# Mutating a minibinder against a SnoaL-like protein

The target was a SnoaL-like domain-containing protein from Thermoleophilia.

Target sequence: MDALVDGHYRAEESGDLEAIVDGFTADAQHDVVGRPGDALHGGDQIAGFYRALFEEMRIDRFEPVRRWYGDDHVVDESILHATANGHPFGLEGRGRPVRSRFLHIFDFTDGLISRESAWIDLAAIQQQLSD

Starting binder: MDIESLTREELLALYQEAQAIIREAMDIASEDRDLSADEVAALFLEASEKSPFGQFQIWDRYLALQ

Modelled complex:
């Protein structure tokens, strides 16, 4: 389970869309919790999400904080370090660094990620990018 | 409750409340060393139900009223 989560974070940190999608099952779900609508489904929608995200910010590092292990899932607490090159969440990034607490739940099926759920300290990002 | 009927001030207050709920869950998980993975997951799933709307949903509506 650690190798799959760590590999996923390395792929995000490198901006490698193919590597990101390859870590998921074919029908995997991706949910940034608190968005309207249903979770994303499948590699095309997941790639589309990350492609749009990478236009707004570069993921520099997921700093490890703590991890909890279930039978078929991992809960990971980390600190995102990113560079806001665009206008994430409607706010002008101007190339500024942001840091935010993230809580992920990763579910696994057949040695791949079958669902990723994320809770994000959005107000921290909003405050850091507010003038 | 209809999110489209809320004022900018009401949306901001709901946003701050949704954020406080998420931050409290994060603080509980960080401070309680005895929680299992299932208990942490339940904490966050339950936190998600404490606000009438999701934080990104509220924020997107707030921006639309500029």
């Amino acid at each position: 389970m650690d190798a799959l989560v760590d590999g996923h974070y390395r792929a995000e940190e490198s901006g490698d869309l193919e590597a990101i999608v390859d870590g998921f099952t074919a029908d995997a779900q991706h949910d940034v919790v608190g968005r309207p609508g249903d979770a994303l489904h499948g590699g095309d929608q997941i790639a589309g999400f990350y492609r749009a995200l990478f236009e707004e910010m570069r993921i520099d590092r997921f700093e490890p904080v703590r991890r909890w292990y279930g039978d078929d899932h991992v809960v990971d607490e980390s600190i995102l370090h990113a560079t806001a090159n665009g206008h994430p969440f409607g706010l002008e990034g101007r190339g500024r660094p942001v840091r935010s607490r993230f809580l992920h739940i990763f579910d696994f099926t057949d040695g791949l990620i079958s669902r990723e759920s994320a809770w994000i300290d959005l107000a921290a990002i909003q405050q850091q990018l507010s003038d | 409750m209809d999110i489209e009927s809320l004022t900018r001030e009401e949306l901001l207050a709901l946003y701050q409340e949704a954020q406080a709920i998420i931050r409290e869950a994060m603080d509980i998980a960080s401070e309680d060393r005895d929680l299992s993975a299932d208990e942490v997951a339940a904490l966050f799933l339950e936190a998600s139900e404490k606000s009438p709307f999701g934080q990104f949903q509220i924020w997107d509506r707030y921006l639309a009223l500029q």

All structures and binding changes described here were predicted by computation, and none was measured.

## Candidate 1: D27V

D27V, in the binder's first helix, was predicted to be tolerated. Asp27 had formed a salt bridge with the target's Arg101, whereas valine, short and uncharged, found no lasting partner. Two nearby hydrogen bonds also disappeared, from the binder's Met26 backbone to Arg101 and from its Ser30 to the target's Glu77. This polar cluster therefore seemed to contribute little on balance. The starting design was kept.

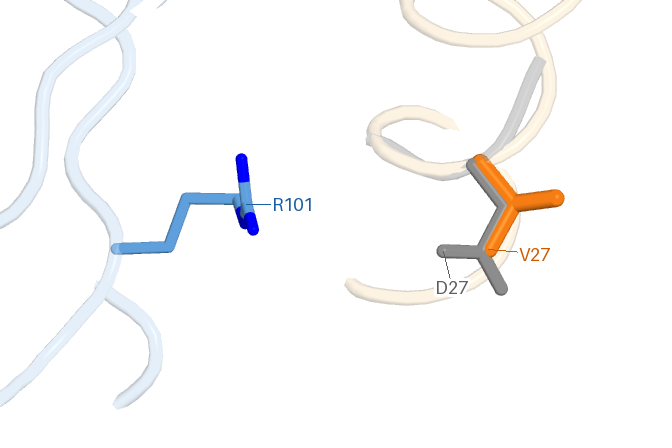
D27V beside the target's Arg101, with the old side chain in gray, the new one in orange and the target residue in blue. These views use one predicted model apiece and draw its polar contacts as dashes; the text counts only contacts that most of the models share.

## Candidate 2: Y15M + A37V

Y15M + A37V gave a large predicted loss and was dropped. In the first helix, Tyr15 had rested against the target's Leu122, Ala123 and Gln126, hydrogen bonding to Gln126 and the Ala123 backbone. Methionine, with neither ring nor hydroxyl, only grazed that patch, and the binder's Gln19 lost its own bond to Ala123. Contacts with the target's Phe102 and Arg66 suffered too.

In the second helix, Val37 kept alanine's contacts with the target's Trp68 and Tyr69 and added Val75. Removing the tyrosine looked like the likelier cause, although neither mutation was tested alone.

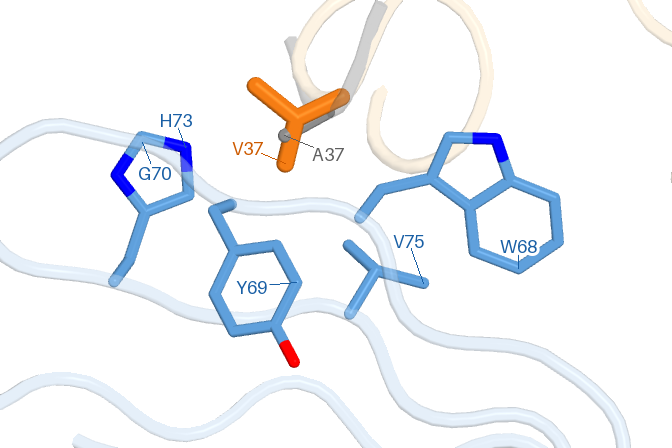
A37V with the target's Trp68, Tyr69, Gly70, His73 and Val75.

## Candidate 3: I22M + A29W

Predicted binding was much weaker with I22M + A29W, both in the first helix, so neither was kept. Ile22 had only brushed the target's Ile120, while Met22 lay against Trp119. Ala29 had sat against the target's Trp68, with its backbone hydrogen bonded to Arg66. Tryptophan reached further, to Glu77 and Leu103, but that bond was lost, and one appeared from the binder's Ser30 instead.

The binder's Arg23, Met26 and Phe44 each lost an interaction as well. The extra bulk may have changed how the helices sat on the target, though the two mutations could not be judged separately.

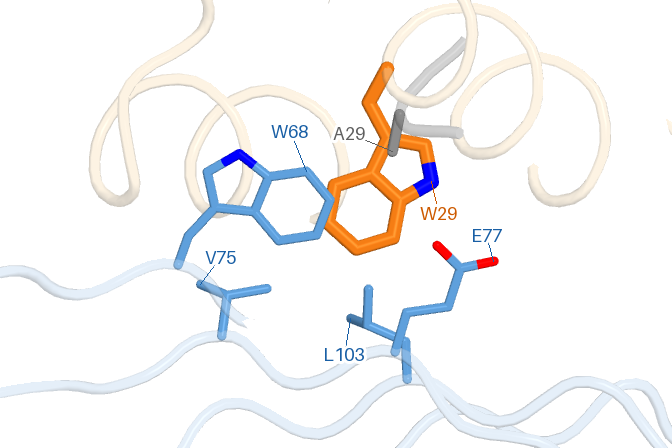
A29W among the target's Trp68, Val75, Glu77 and Leu103.

## Candidate 4: V40A

The V40A candidate was predicted to bind worse than the starting design and was set aside. Both valine and alanine at this second-helix position touched the target's Trp68 and Val75, so a change of partners did not explain the loss. Alanine has two fewer methyl groups, and it probably filled the space against this hydrophobic patch less completely.

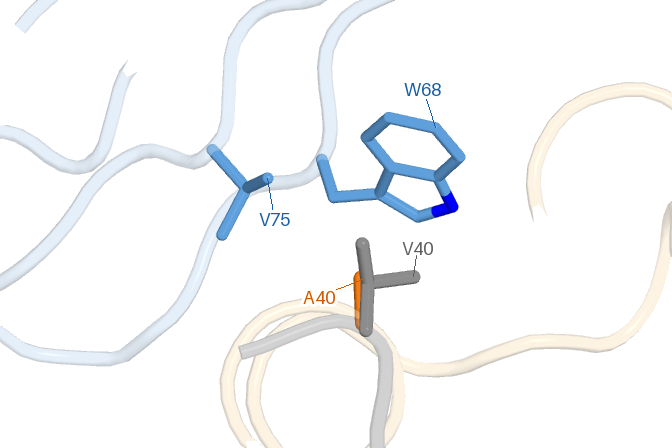
V40A next to the target's Trp68 and Val75.

## Candidate 5: A41N

A41N, one position further along, had a negative predicted effect. Ala41 had made only glancing contact with the target's Val75 and Ile105, and asparagine pressed more fully against Ile105. The binder's Met26 gained contact with the target's Trp119, while the backbone of its Phe44 lost a hydrogen bond to that same tryptophan. One plausible reading is that a polar amide shed water beside a hydrocarbon side chain without gaining a hydrogen bond in return. Ala41 stayed.

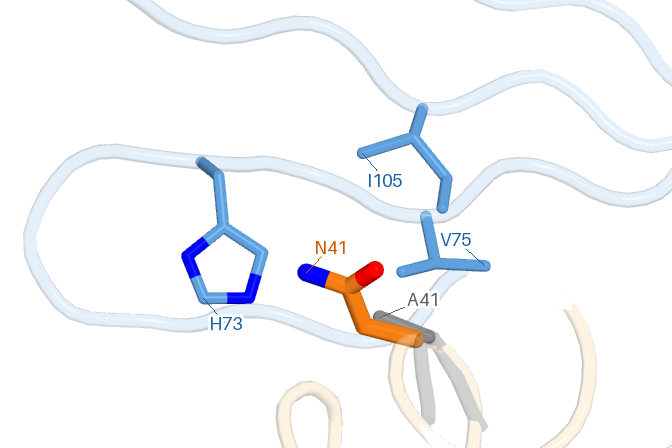
A41N with the target's His73, Val75 and Ile105.

## Candidate 6: Q19N

Q19N produced a predicted gain. In the first helix, Gln19 had touched the target's Leu122 and Ala123 and hydrogen bonded to the backbone of both. Asparagine kept only the interactions with Ala123, and the bond between the binder's Ser30 and the target's Glu77 also went.

These contacts did not account for the improvement. Asparagine carries the same amide on a shorter, less flexible side chain, which might cost less to hold against a backbone. This became the best design so far, and Asn19 was carried forward.

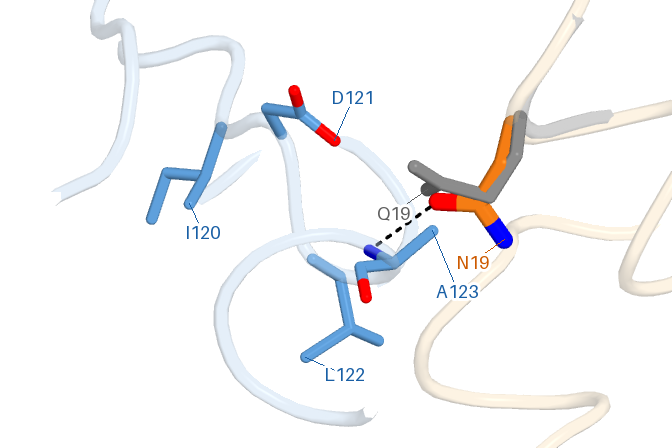
Q19N alongside the target's Ile120, Asp121, Leu122 and Ala123.

## Candidate 7: M26K + A29W

Added to the Q19N design, M26K + A29W was predicted to be severely damaging and was discarded. Met26, in the first helix, had lain against the target's Arg101, Phe102 and Ile120. Lysine added a hydrogen bond to the Arg101 backbone but left both hydrophobic partners. Trp29 spread across Trp68, Val75, Leu103 and neighboring target residues, again without the backbone bond to Arg66, while the binder's Val40 lost contact with Trp68.

Both candidates containing Trp29 had fared poorly, which suggested crowding around Trp68. Each carried a second mutation, however, and here a charge near hydrophobic residues could also have been costly.

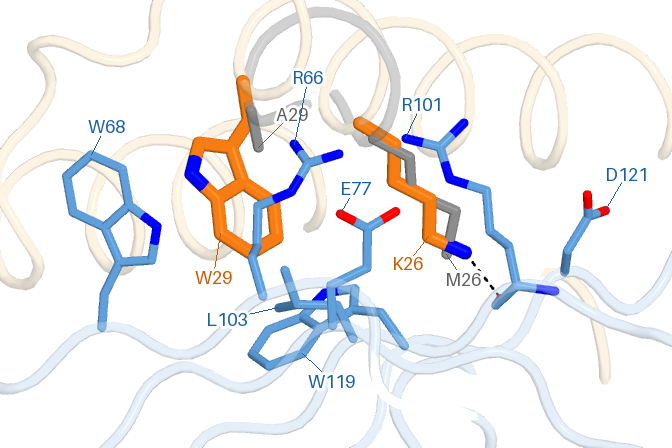
M26K + A29W with target residues including Arg66, Trp68, Glu77, Arg101 and Leu103.

## Candidate 8: S30R

S30R left predicted binding about the same. In the best design so far, Ser30 of the first helix hardly reached the target. Arginine formed a salt bridge with the target's Glu77, but also brought its positive charge close to the target's Arg101. Attraction and repulsion may have cancelled on this surface of mixed charge, and the mutation was not adopted.

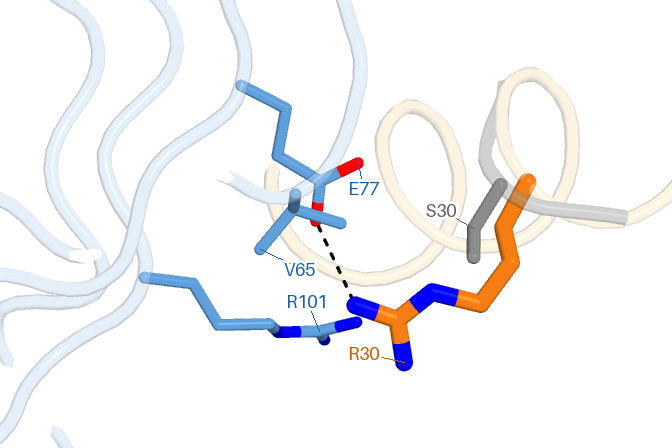
S30R near the target's Val65, Glu77 and Arg101.

## Candidate 9: R33D + L45F

The predicted effect of R33D + L45F was neutral. Arg33, in the loop after the first helix, had made a backbone hydrogen bond to the target's Arg66 while holding a like charge beside it. Aspartate replaced that arrangement with a salt bridge. In the second helix, Phe45 kept leucine's contact with the target's Trp119 and extended to Ile105. Both changes looked chemically attractive, yet together they brought no evident benefit, and neither was retained.

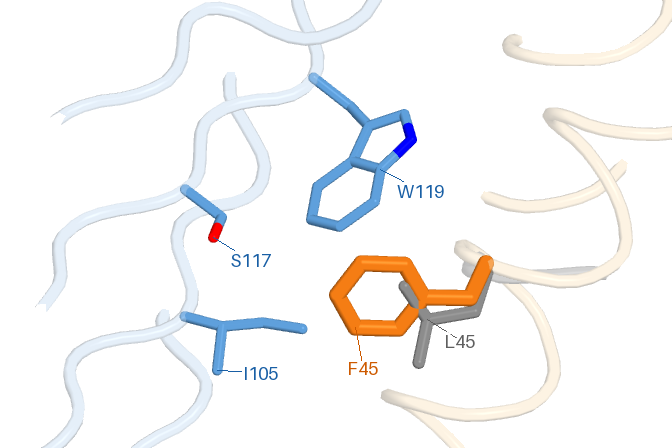
L45F with the target's Ile105, Ser117 and Trp119.

## Candidate 10: R33I

With R33I, the binder was predicted to bind about as well as the best design so far, which stayed in place. Isoleucine preserved the backbone hydrogen bond to the target's Arg66 and removed the neighboring positive charge. The repulsion between the two arginines had apparently been minor, perhaps because a loop side chain can move and be screened by water.

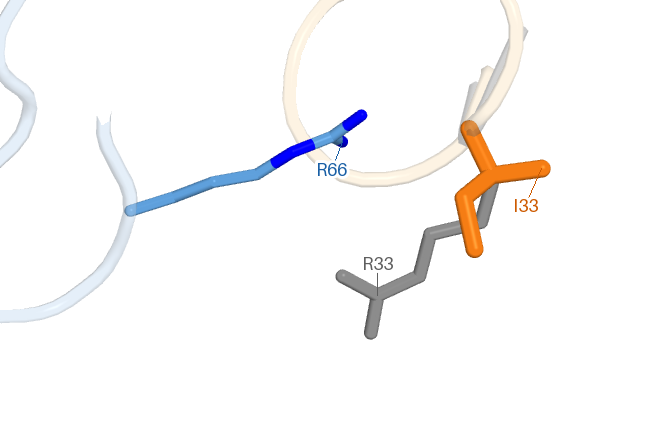
R33I beside the target's Arg66.

## Candidate 11: R23K + S48T

R23K + S48T was predicted to be tolerated, without earning a place in the design. Arg23, in the first helix, had leaned on the target's Asp121 and formed a salt bridge with it. Lysine lost this pairing despite having the same charge, and merely skimmed Arg101.

In the second helix, Thr48 preserved serine's hydrogen bond to the target's Trp119 and added contact with Val33, while the binder's Phe44 lost its backbone bond to Trp119. Either these changes were all small or they offset one another.

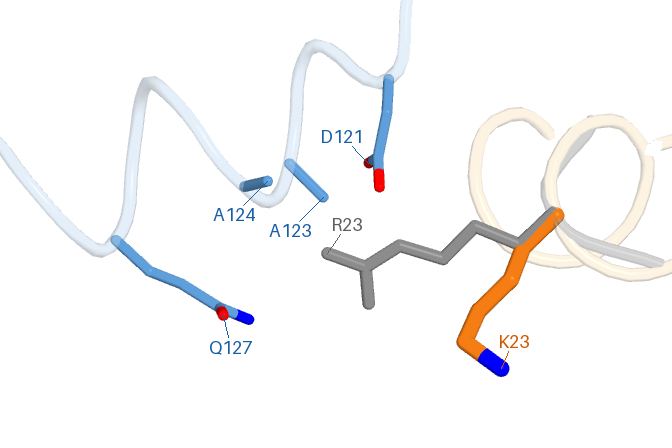
R23K with the target's Asp121, Ala123, Ala124 and Gln127.

## Candidate 12: N19Q + Q55P

N19Q + Q55P resulted in a predicted loss and was rejected. The restored Gln19 touched the target's Leu122 and Ala123 but lacked asparagine's hydrogen bond to the Ala123 backbone, which the binder's Tyr15 now bonded instead. In the third helix, Gln55 had bonded to the target's Ile120 backbone and rested on Leu122. Proline made only faint contact with Gly34 and Leu122.

Proline has no backbone NH and restricts helix geometry, so it may have contributed. Undoing the favorable Q19N mutation could also have been enough to explain the result.

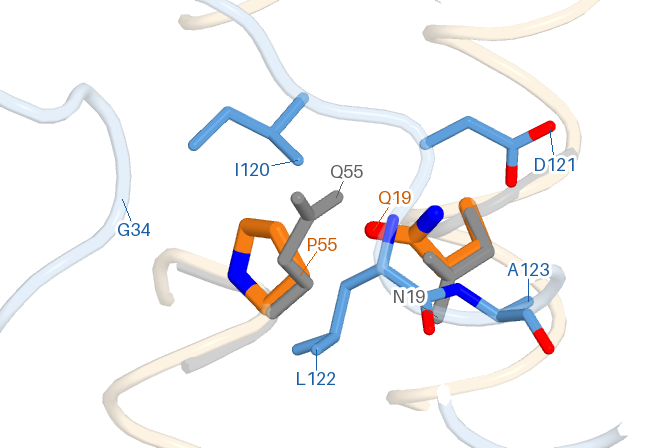
N19Q + Q55P with the target's Gly34 and the stretch from Ile120 to Ala123.

## Candidate 13: R33D

R33D alone made no appreciable difference to predicted binding. Aspartate again traded the backbone hydrogen bond and like-charge pairing for a salt bridge with the target's Arg66. Positive, hydrophobic and negative side chains had now performed alike here, suggesting that this loop position mattered little. Comparison with candidate 9 also implied that L45F had been roughly neutral. Arg33 remained.

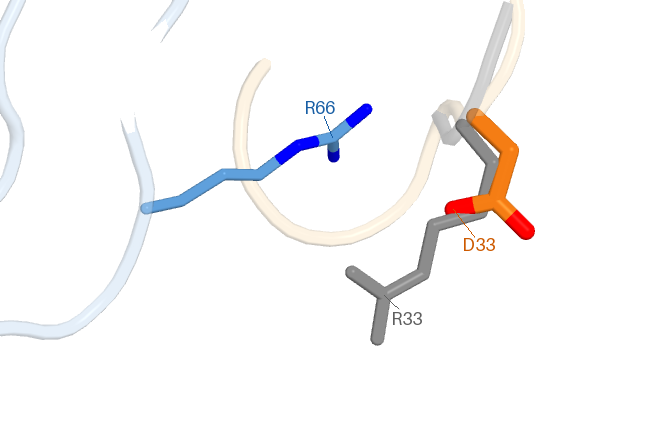
R33D next to the target's Arg66.

## Candidate 14: M26L

Predicted binding held steady with M26L, which was not carried forward. Leucine kept methionine's contact and backbone hydrogen bond with the target's Arg101 but gave up Phe102 and Ile120, while the binder's Ser30 regained its bond to the target's Glu77. Lys26 had lost the same hydrophobic partners, so their absence alone was unlikely to explain candidate 7. That left the lysine's charge, the tryptophan, or both under suspicion.

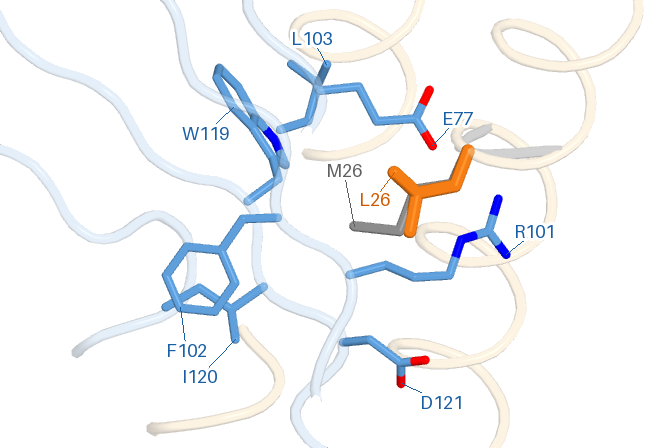
M26L among target residues including Arg101, Phe102, Leu103, Trp119 and Ile120.

## Candidate 15: R23F + V40H

The R23F + V40H candidate was predicted to bind far worse and was abandoned. The binder could not be placed reliably on the target, so there were no new contacts to interpret. Phenylalanine could not have reproduced the salt bridge from Arg23 to the target's Asp121, although candidate 11 had lost that bridge without obvious harm. Histidine put a larger, polar ring where Val40 had fitted against the target's Trp68 and Val75. That mismatch was a reasonable suspect, but either mutation could have been responsible.

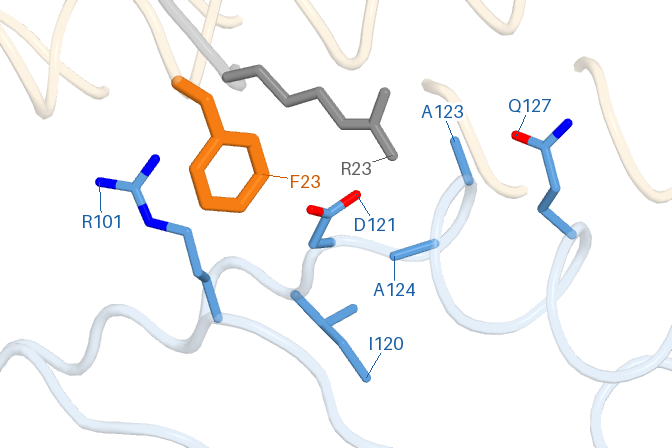
R23F with target residues including Arg101, Ile120, Asp121 and Ala124.

## Candidate 16: S30N + Q55L

S30N + Q55L was predicted to be advantageous. Where Ser30 had scarcely met the target, asparagine hydrogen bonded to Glu77, with no charge to repel the target's nearby Arg101. Leu55 gave up glutamine's bond to the target's Ile120 backbone, stayed against Leu122 and gained a backbone-to-backbone hydrogen bond with Gly34. Leucine was plausibly a better hydrophobic match for Leu122.

Elsewhere, the binder's Tyr15 regained its contact and hydrogen bond with the target's Ala123, and Asn19 gained a bond to the target's Asp121. The binder's Met26 lost its bond to Arg101 and its contact with Ile120. The gain could not be assigned to either mutation alone, and both joined Q19N in the best design so far.

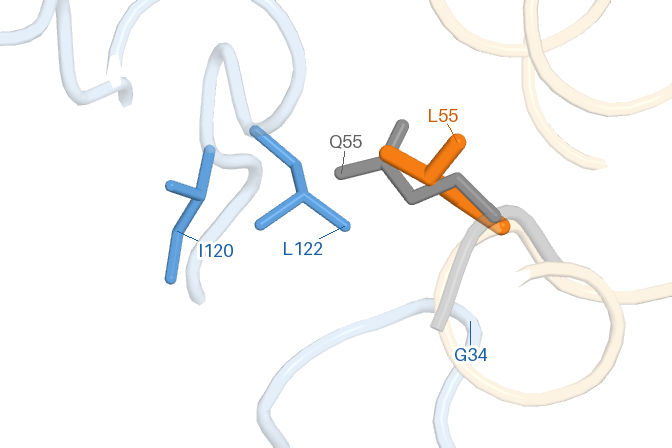
Q55L with the target's Gly34, Ile120 and Leu122.

## Candidate 17: A37P

On this new background, A37P had a neutral predicted effect and was not taken up. Ala37 had touched the target's Trp68, Tyr69 and His73, and proline kept the two aromatic partners while exchanging His73 for Gly70. The position lay near the beginning of the second helix, where a backbone NH is not needed for helical hydrogen bonding, which probably explained why proline fitted.

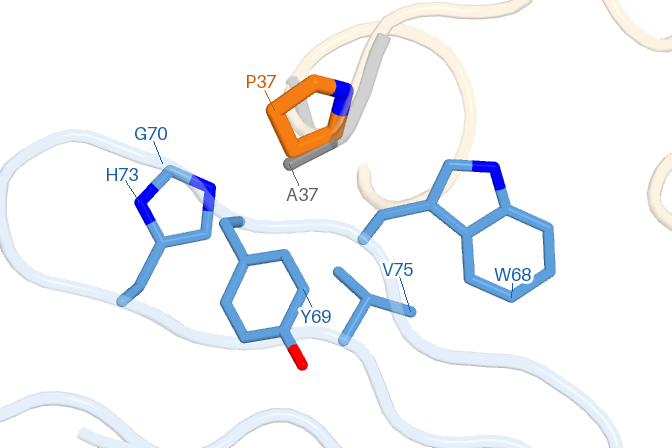
A37P beside the target's Trp68, Tyr69, Gly70, His73 and Val75.

## Candidate 18: L63Q

L63Q brought neither a predicted gain nor a loss. Leu63, in the third helix, had lightly touched the target's Phe89 and Gly90, and glutamine hydrogen bonded to the backbone of both. Those bonds to a target loop may simply have replaced comparable bonds to water. Leu63 was kept.

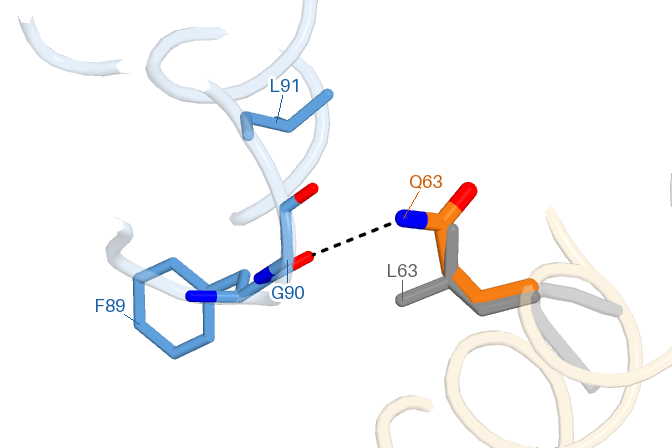
L63Q near the target's Phe89, Gly90 and Leu91.

## The final design: Q19N + S30N + Q55L

The best design overall was candidate 16. Its predicted binding was much stronger than that of the starting binder, and its interface was modelled with confidence.

Final binder: MDIESLTREELLALYQEANAIIREAMDIANEDRDLSADEVAALFLEASEKSPFGLFQIWDRYLALQ

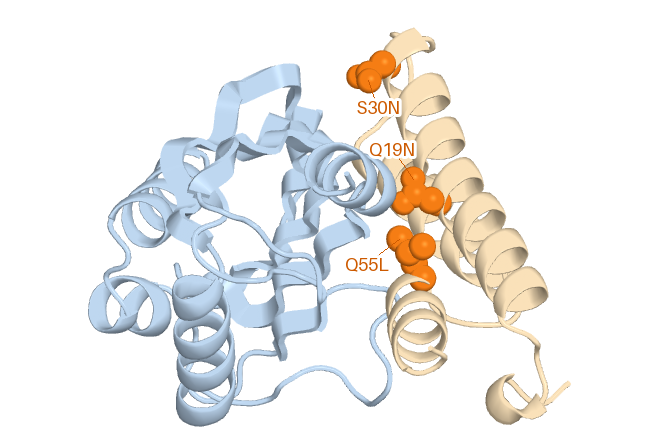
The whole final complex, with the target in pale blue, the binder in pale orange and the side chains changed by Q19N + S30N + Q55L as orange spheres.

## What this target wants from a binder

The predictions favored a binder that met the target's Asp121 to Gln126 stretch with both packing and hydrogen bonds. On the first helix, that meant an aromatic ring with a hydroxyl at position 15 and a short amide at 19, the only single mutation to give a predicted gain. A neutral amide at 30, facing the target's Glu77, and a leucine at 55, facing its Leu122, were favored as a pair.

Around the target's Trp68, Val75 and Ile105, the predictions favored compact, nonpolar binder residues: Ala29, alanine or proline at 37, Val40 and Ala41. Larger hydrophobic groups carried the rest of the modelled interface, with Phe44 on the target's Leu103 and Trp119, Phe56 among its Val32, Phe89, Ile120 and Leu122, and Trp59 against its Leu91 and Leu122. The backbone of binder residues 55 to 57 bonded to the target's Gly34. The three aromatic residues were never mutated, so their importance was inferred from structure alone.

The predictions argued against shrinking Val40 or putting an amide at 41. Less directly, because these came in pairs, they also argued against removing Tyr15 and against Trp29, Lys26, His40, Phe23 or Pro55. New salt bridges at 30 and 33 and extra hydrogen bonds at 63 brought no predicted benefit, so an added contact was not sufficient reason to keep a mutation.